The target was a bacterial protein with a MarR-type helix-turn-helix domain, a fold common among transcriptional regulators. The site was a largely helical surface that mixed hydrophobic and charged side chains.

Target sequence: MGWGAVLRGHLDTQLRNIGLTTPQYSVLAGLEFSAGLSSAELARRAFVTPQTMQSIIATLERDGLIRRTAHPVHGRVLTTELTPDGRSALRAAHEIVAEAETLTRNAVAPNDPEIIYAALLRIAEAMR

Starting design, a 63-residue minibinder with three helices: MNKEKLAEEAFKQGEWPRRLLVFSYILEVIGDPSLSDEEKEKKLRNALEVAKELYEEWRIRNA

Structure prediction before any mutation:
Amino acid sequence: MGWGAVLRGHLDTQLRNIGLTTPQYSVLAGLEFSAGLSSAELARRAFVTPQTMQSIIATLERDGLIRRTAHPVHGRVLTTELTPDGRSALRAAHEIVAEAETLTRNAVAPNDPEIIYAALLRIAEAMR
Amino acid sequence: MNKEKLAEEAFKQGEWPRRLLVFSYILEVIGDPSLSDEEKEKKLRNALEVAKELYEEWRIRNA
Repeated sequence: MGWGAVLRGHLDTQLRNIGLTTPQYSVLAGLEFSAGLSSAELARRAFVTPQTMQSIIATLERDGLIRRTAHPVHGRVLTTELTPDGRSALRAAHEIVAEAETLTRNAVAPNDPEIIYAALLRIAEAMR
Repeated sequence: MNKEKLAEEAFKQGEWPRRLLVFSYILEVIGDPSLSDEEKEKKLRNALEVAKELYEEWRIRNA
């Protein structure tokens, strides 16, 4: 049984209720922090291929959640920004993910979930 | 507590919403029998880099 798949499935279900996929949420959240992230940077953060990210970005743009413009210095590189509708969708998605974080915290209580997250990151580091 | 306040509190307490996605991905990679050891190493290295970036974003917002 894949624990990560169960956790991802919960997020996918909850985000779908507001019309988003988990990779779409990752794109919107990344742009909230740093407007103008390239599609390659967004793909890396969402753990998808660059080809898949191009499809995700096209869908988000078609739905009016993001806006793409040519990079002023590198015309082949597009910069991406949230629209007001994108910011609204992101706020709703943040609530869903925060609720999932709370469920995780309650499920591991009285243990601190930060210890679990740190352990997983140390495992990833050890496998470098 | 309404949903907006819950999300706001989670953000303030350092439970940045995107770390759950990194956690989920790490678990998926570790447990995927179709991945070779080399593929797992590459994917986990990328996850670590993403986690460091998200941690820095969290630090800046909470500074």

All structures and outcomes came from computational prediction and scoring of the interface, and none was confirmed by experiment. Swapped residues always belong to the binder, and their contacts to the target.

## Round 1: positions 25 and 45

Binder Tyr25, against target Phe47, went to Phe, and binder Arg45, beside the like-charged target Arg128, went to Glu. Predicted affinity hardly moved, so the start remained the working design. The variant could not be placed reliably, leaving any new charge pairing unknown.

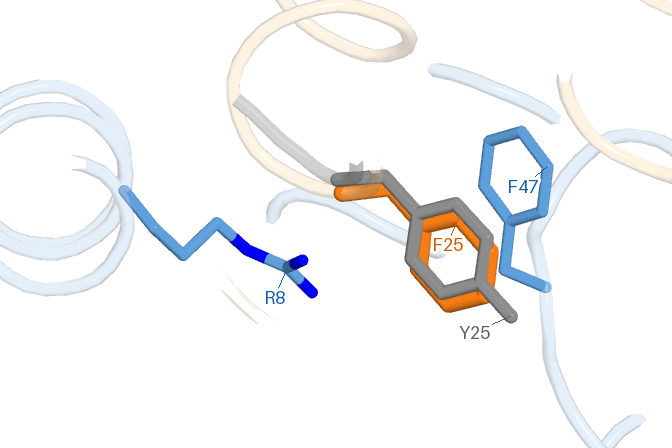
Binder Tyr25 to Phe, with the old side chain gray, the new one orange, and target Arg8 and Phe47 blue. Only one of the repeated predictions is pictured each time, with dashes for its possible hydrogen bonds; a bond that most other predictions lack is treated as absent in the text.

## Round 2: position 27

Leu27 to Phe enlarged a side chain touching target Trp3, Gly4 and Leu120. The swap was level by the score and was not kept. No dependable pose showed where the ring went.

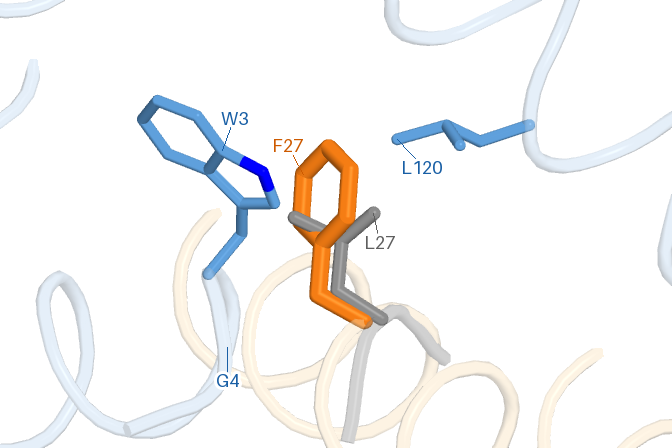
Leu27 to Phe, with target Trp3, Gly4 and Leu120.

## Round 3: positions 3 and 17

Lys3, against target Glu95, went to Arg, and Pro17, a loop residue without a steady partner, went to Thr. Predicted binding was about the same, and neither was retained. The binder shifted, with Thr17 touching target Val97 and hydrogen bonding to Glu101, while Arg3 found no lasting contact. Lost packing at binder Arg18 and Leu20 may have offset the gains.

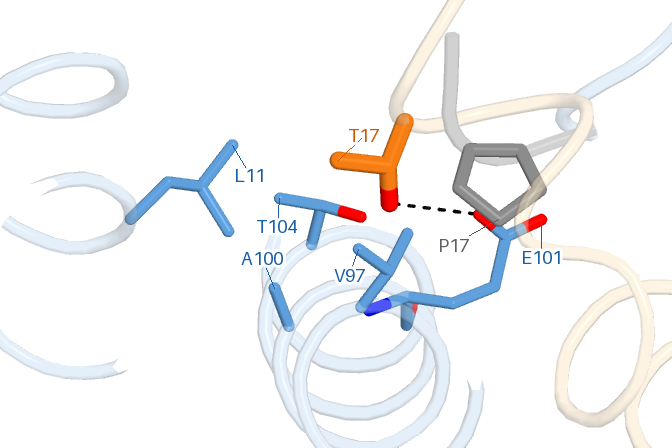
Pro17 to Thr, with the old binder laid onto the new pose, near target Val97 and Glu101.

## Round 4: positions 20, 23, 28 and 61

Leu20 to His and Phe23 to Tyr altered residues that shared target Leu7, the first also touching Leu11 and Ala100, the second Ile116, Tyr117 and Leu120. Glu28 to Tyr, by target Gly4, and Arg61 to Asn, by target Phe33, came with them. The set was predicted to diminish binding and was dropped. Polar groups may have suited the hydrophobic patch poorly, but the pose was uncertain and no swap was isolated.

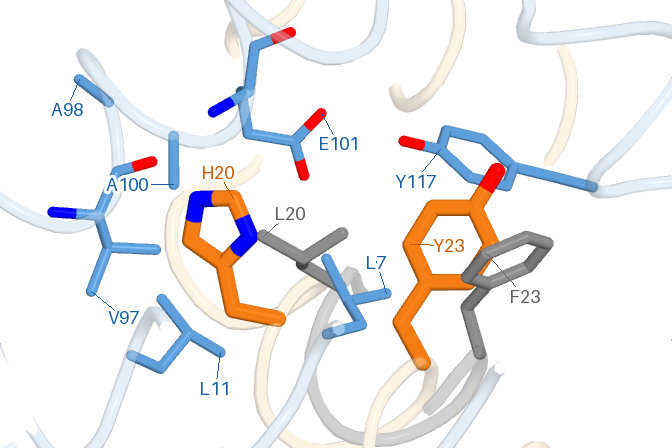
Leu20 to His and Phe23 to Tyr, laid onto the earlier pose, with target Leu7, Leu11, Ala100 and Tyr117.

## Round 5: positions 18 and 21

Arg18 to His and Leu21 to Phe changed two residues resting on target Tyr25. Arg18 also touched target Ala29 and lay near the positive Arg45. Predicted affinity was essentially unchanged, and the working design stood. The placement was too uncertain to interpret.

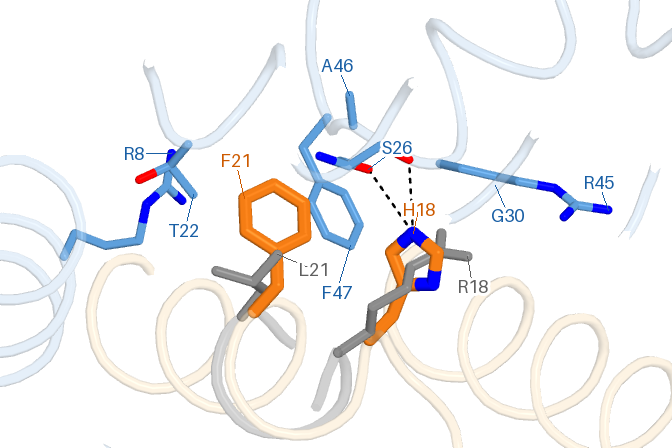
Leu21 to Phe and Arg18 to His, with target Thr22, Ser26, Arg45 and Phe47.

## Round 6: positions 24 and 25

In the second helix, Ser24, against target Leu7, went to Leu, and binder Tyr25, against target Phe47, went to His. The pair was predicted to boost binding and entered the working design. Leu24 spanned target Gly4, Leu7 and Arg8, while His25 stayed on Phe47. Leucine's larger nonpolar surface was the likelier cause, though neither swap was tested alone.

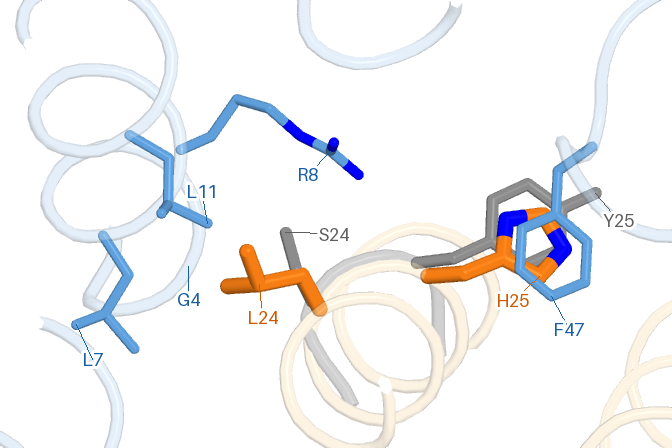
Ser24 to Leu and Tyr25 to His, with target Gly4, Leu7, Arg8 and Phe47.

## Round 7: positions 18, 23, 26 and 57

Arg18, by target Tyr25 and Ala29, went to Lys, and Phe23, among target Leu7, Ile116, Tyr117 and Leu120, went to Tyr. Ile26, on target Leu120, became Val, and Glu57, touching target Phe33 and salt bridged to Arg45, became Asn. Predicted affinity was lower, and all were discarded. Lys18 kept only Ala29, Tyr23 lost Leu7 and Ile116, Val26 held its contact, and Asn57 gave up the bridge. Both thinner packing and the missing charge pair could have contributed.

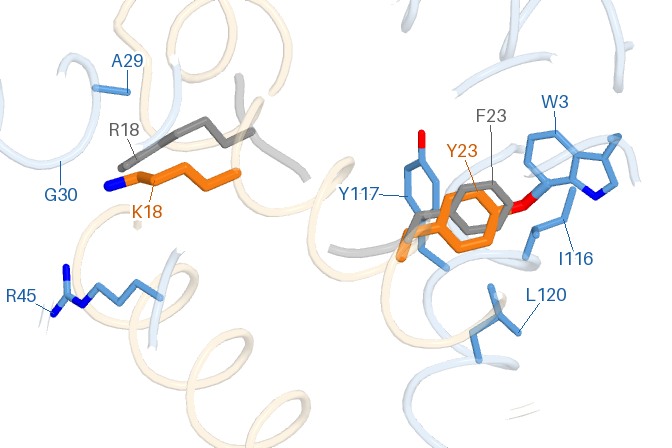
Phe23 to Tyr and Arg18 to Lys, with target Ala29, Ile116, Tyr117 and Leu120.

## Round 8: positions 24, 25, 41 and 54

Leu24 to Phe and His25 to Tyr changed the residues on the target's first helix and Phe47, respectively. Glu41, against target Met127 and Arg128, and Leu54, grazing target Arg45, both went to Gly. The variant was inferior by the score and was set aside. It had no reliable pose, but two flexible glycines may have destabilized the binder's third helix.

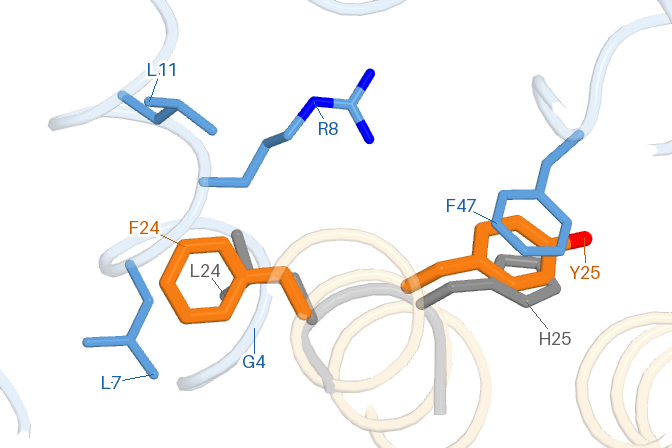
Leu24 to Phe and His25 to Tyr, with target Gly4, Leu7, Arg8 and Phe47.

## Round 9: position 27

Leu27, now touching only target Leu120, again went to Phe. Predicted binding stayed about level, and leucine remained. The ring lay on target Trp3 and Gly4 instead, apparently an even trade.

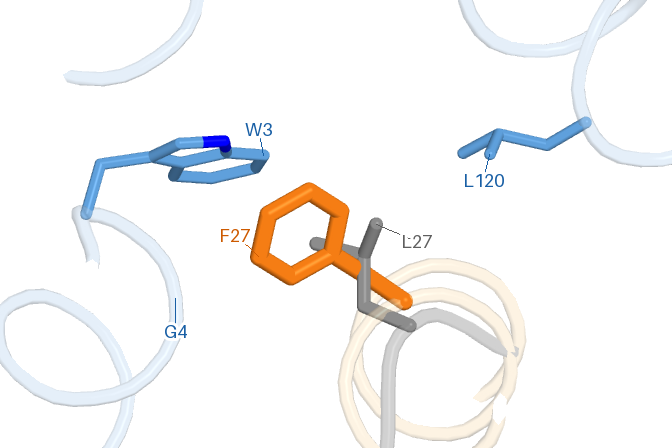
Leu27 to Phe beside target Trp3, Gly4 and Leu120.

## Round 10: positions 3 and 4

In the first helix, Lys3, by now lacking a steady partner, went to Tyr, and Glu4, salt bridged to target Arg122, went to Ile. Predicted affinity was higher, and both were carried forward. Tyr3 hydrogen bonded to target Glu125, and Ile4 lay against Arg122 and Glu125. Packing along those side chains' carbon stems may have outweighed the lost bridge, as may a new bridge from binder Glu15 to target Arg105.

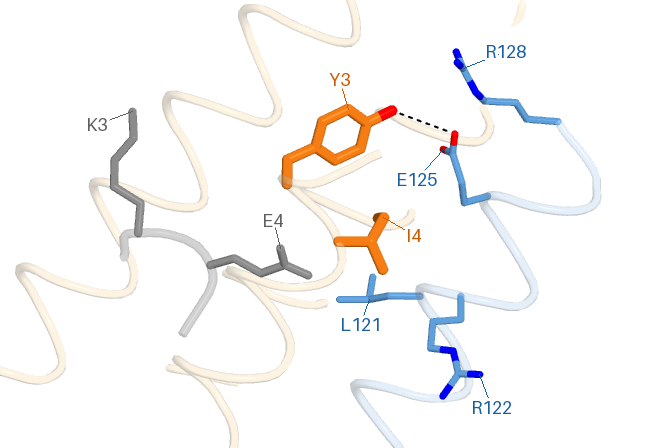
Glu4 to Ile and Lys3 to Tyr, with the old binder laid onto the new pose, near target Arg122 and Glu125.

## Round 11: position 27

Leu27 to Phe was repeated, with the leucine now resting on target Trp3. This time it was superior by the score and joined the working design. Phe27 reached target Trp3, Tyr117 and Leu121, and binder Phe11 and Ile30 gained packing. The preceding first-helix swaps had probably settled the binder where a larger ring could be useful.

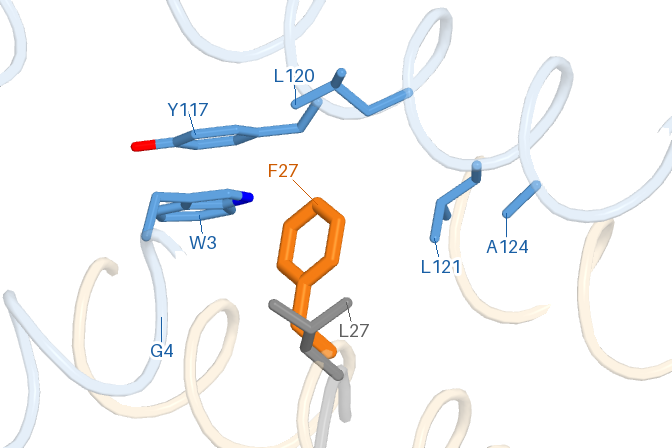
Leu27 to Phe, with target Trp3, Tyr117 and Leu121.

## Round 12: positions 23 and 46

Phe23, on target Tyr117, went to His, and Asn46, hydrogen bonded to target Arg44, went to Thr. Predicted affinity was far lower, and the pair was rejected. His23 still met Tyr117, but Thr46 only brushed Arg44. The lost hydrogen bonds and a more polar ring in hydrophobic surroundings were both plausible costs.

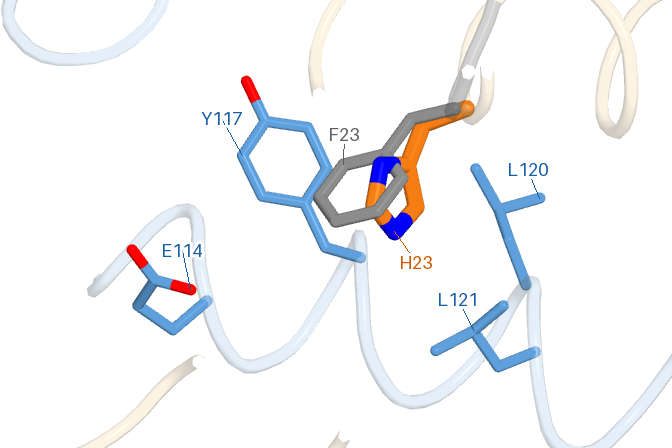
Phe23 to His, with target Tyr117, Leu120 and Leu121.

## Round 13: positions 18 and 25

Arg18, then hydrogen bonded to target Tyr25 and His94 and touching Val97, went to Ala, while His25, on target Phe47, went to Asn. These swaps were predicted to diminish binding sharply and were not kept. Ala18 scarcely reached Tyr25 and Val97, whereas Asn25 still touched Phe47. Losing a long side chain and a ring probably left less surface buried.

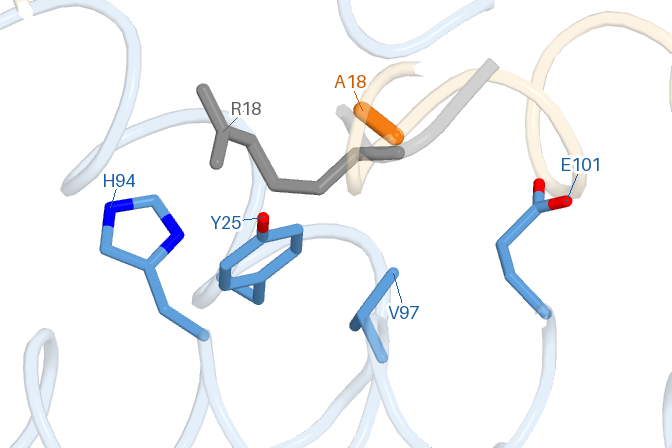
Arg18 to Ala, with target Tyr25, His94, Val97 and Glu101.

## Round 14: positions 5, 18, 33 and 42

Arg18 to Glu reversed the charge beside target Tyr25 and His94. Lys5 to Glu, Pro33 to Asp and Lys42 to Glu changed residues with no regular contacts. The combination was superior by the score and became the working design. Glu18 lay against target Tyr25 and Ala29, Glu5 grazed Arg122, and the other two stayed clear. A more negative binder may have suited the site's many arginines, but no single swap could be credited.

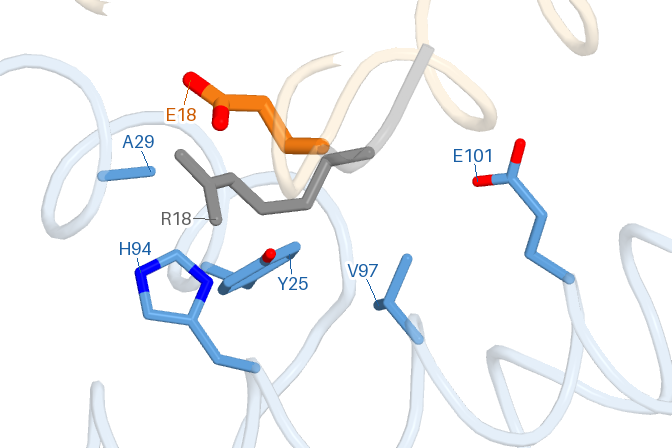
Arg18 to Glu, with target Tyr25, Ala29 and His94.

## Round 15: position 61

Arg61, which touched target Phe33 and hydrogen bonded to its backbone, went to Glu. Predicted affinity held roughly steady, so arginine stayed. Glu61 kept the packing without the bond, suggesting that the bond mattered little or the added negative charge compensated.

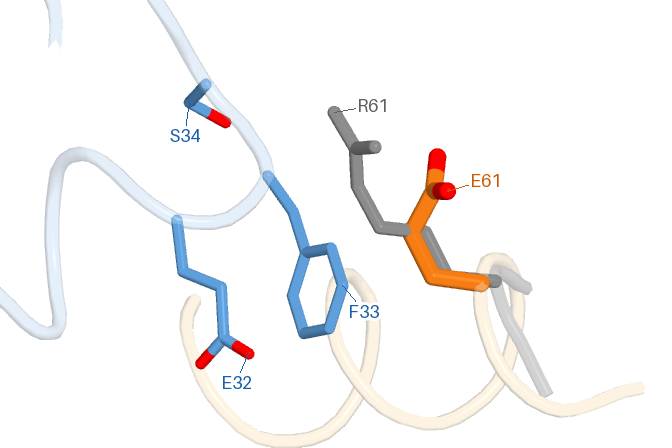
Arg61 to Glu, with target Glu32, Phe33 and Ser34.

## Round 16: positions 4 and 24

Ile4, against target Leu121, Arg122 and Glu125, went to Thr, and Leu24, across target Gly4, Leu7 and Arg8, went to Asn. The result was far inferior by the score and was dropped. Thr4 retained only Arg122, and Asn24 lost Gly4. At least one of these positions seemed to depend on nonpolar bulk.

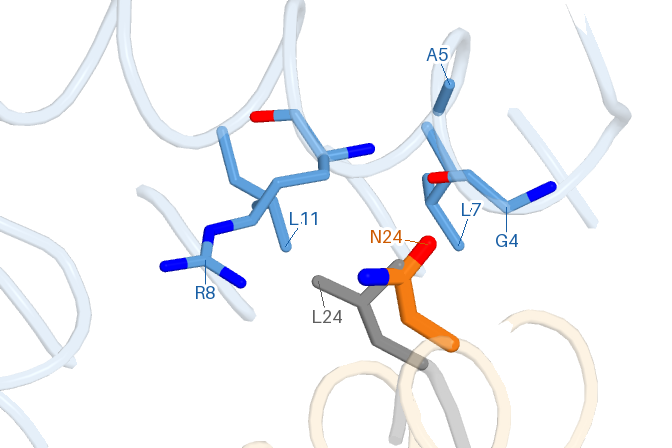
Leu24 to Asn, with target Gly4, Leu7 and Arg8.

## Round 17: positions 3, 19, 23 and 24

Tyr3, hydrogen bonded to target Glu125 and Arg128, went to Pro, and Arg19, bridging target Glu101 and Glu114, went to Asp. Phe23, on target Tyr117, became Leu, and Leu24, on the target's first helix, reverted to Ser. Predicted affinity was much lower, and none was adopted. Pro3 lost its bonds and Asp19 its bridges, while Leu23 kept Tyr117, and Ser24 touched Leu7 and bonded to Gly4's backbone. An acid facing two glutamates was a likely penalty, among several.

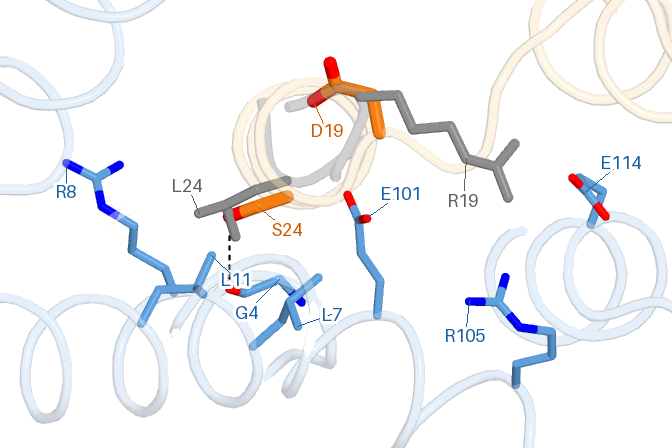
Leu24 to Ser and Arg19 to Asp, with target Gly4, Leu7, Glu101 and Glu114.

## Round 18: positions 3, 8, 20 and 25

Tyr3, bonded to target Glu125 and Arg128, went to His, and Glu8, salt bridged to target Arg122, went to Val. Leu20, among target Val97, Ala100 and Glu101, became Phe, and His25, on target Phe47, became Ile. The set was predicted to diminish binding greatly, and the working design stood. Phe20 and Ile25 kept their partners, but His3 only skimmed Arg128 and Val8 touched just Ala118. Lost polar pairings, including binder Glu15's with target Arg105, offered the likeliest explanation.

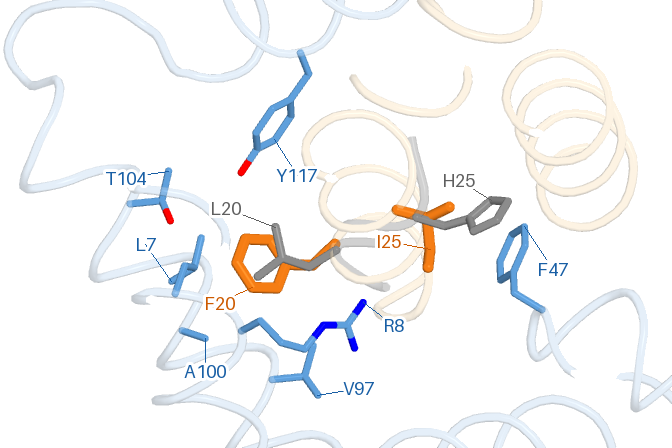
Leu20 to Phe and His25 to Ile, with target Phe47, Val97 and Ala100.

## What the predictions favored

The best design came from round 14 and was far superior to the start by the score. It had acquired Tyr3, Ile4, Glu5, Glu18, Leu24, His25, Phe27, Asp33 and Glu42, and its interface was confidently predicted.

Final sequence: MNYIELAEEAFKQGEWPERLLVFLHIFEVIGDDSLSDEEKEEKLRNALEVAKELYEEWRIRNA

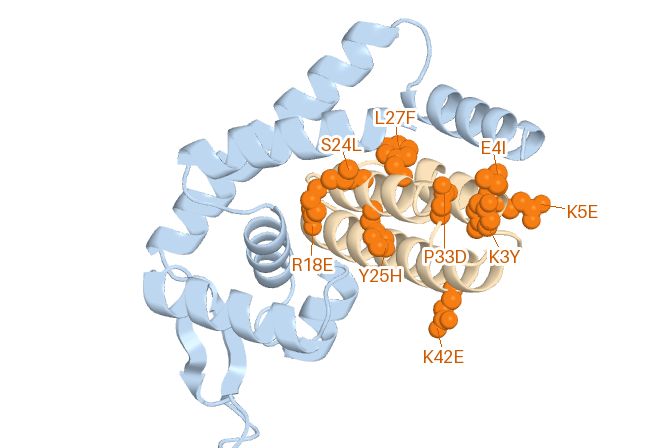
The final complex, with the target pale blue, the binder pale orange, and side chains that differ from the start as orange spheres.

The predictions favored a hydrophobic face on the binder's second helix: Leu20 on target Val97 and Ala100, Phe23 on Tyr117, and Leu24 across Gly4, Leu7 and Arg8. Binder Phe27, against target Trp3 and Tyr117, helped only once Tyr3 and Ile4 had engaged the target around Glu125, so a neutral swap could merit retesting. Binder His25 supplied a ring against target Phe47, and position 18 appeared to need enough length to reach target Tyr25, though not a positive charge.

Around that core, the predictions favored matched charges. Binder Arg19 paired with target Glu101 and Glu114, while binder Glu8, Glu15, Glu28, Asp37, Glu53 and Glu57 met target arginines, and binder Tyr3 and Asn46 added hydrogen bonds. The changes to avoid, all inferred from combined swaps, were polar rings at binder position 23, small polar residues at 4 and 24, alanine at 18, an acid at 19, glycines in the third helix, and loss of the polar pairings at 3, 8, 46 and 57.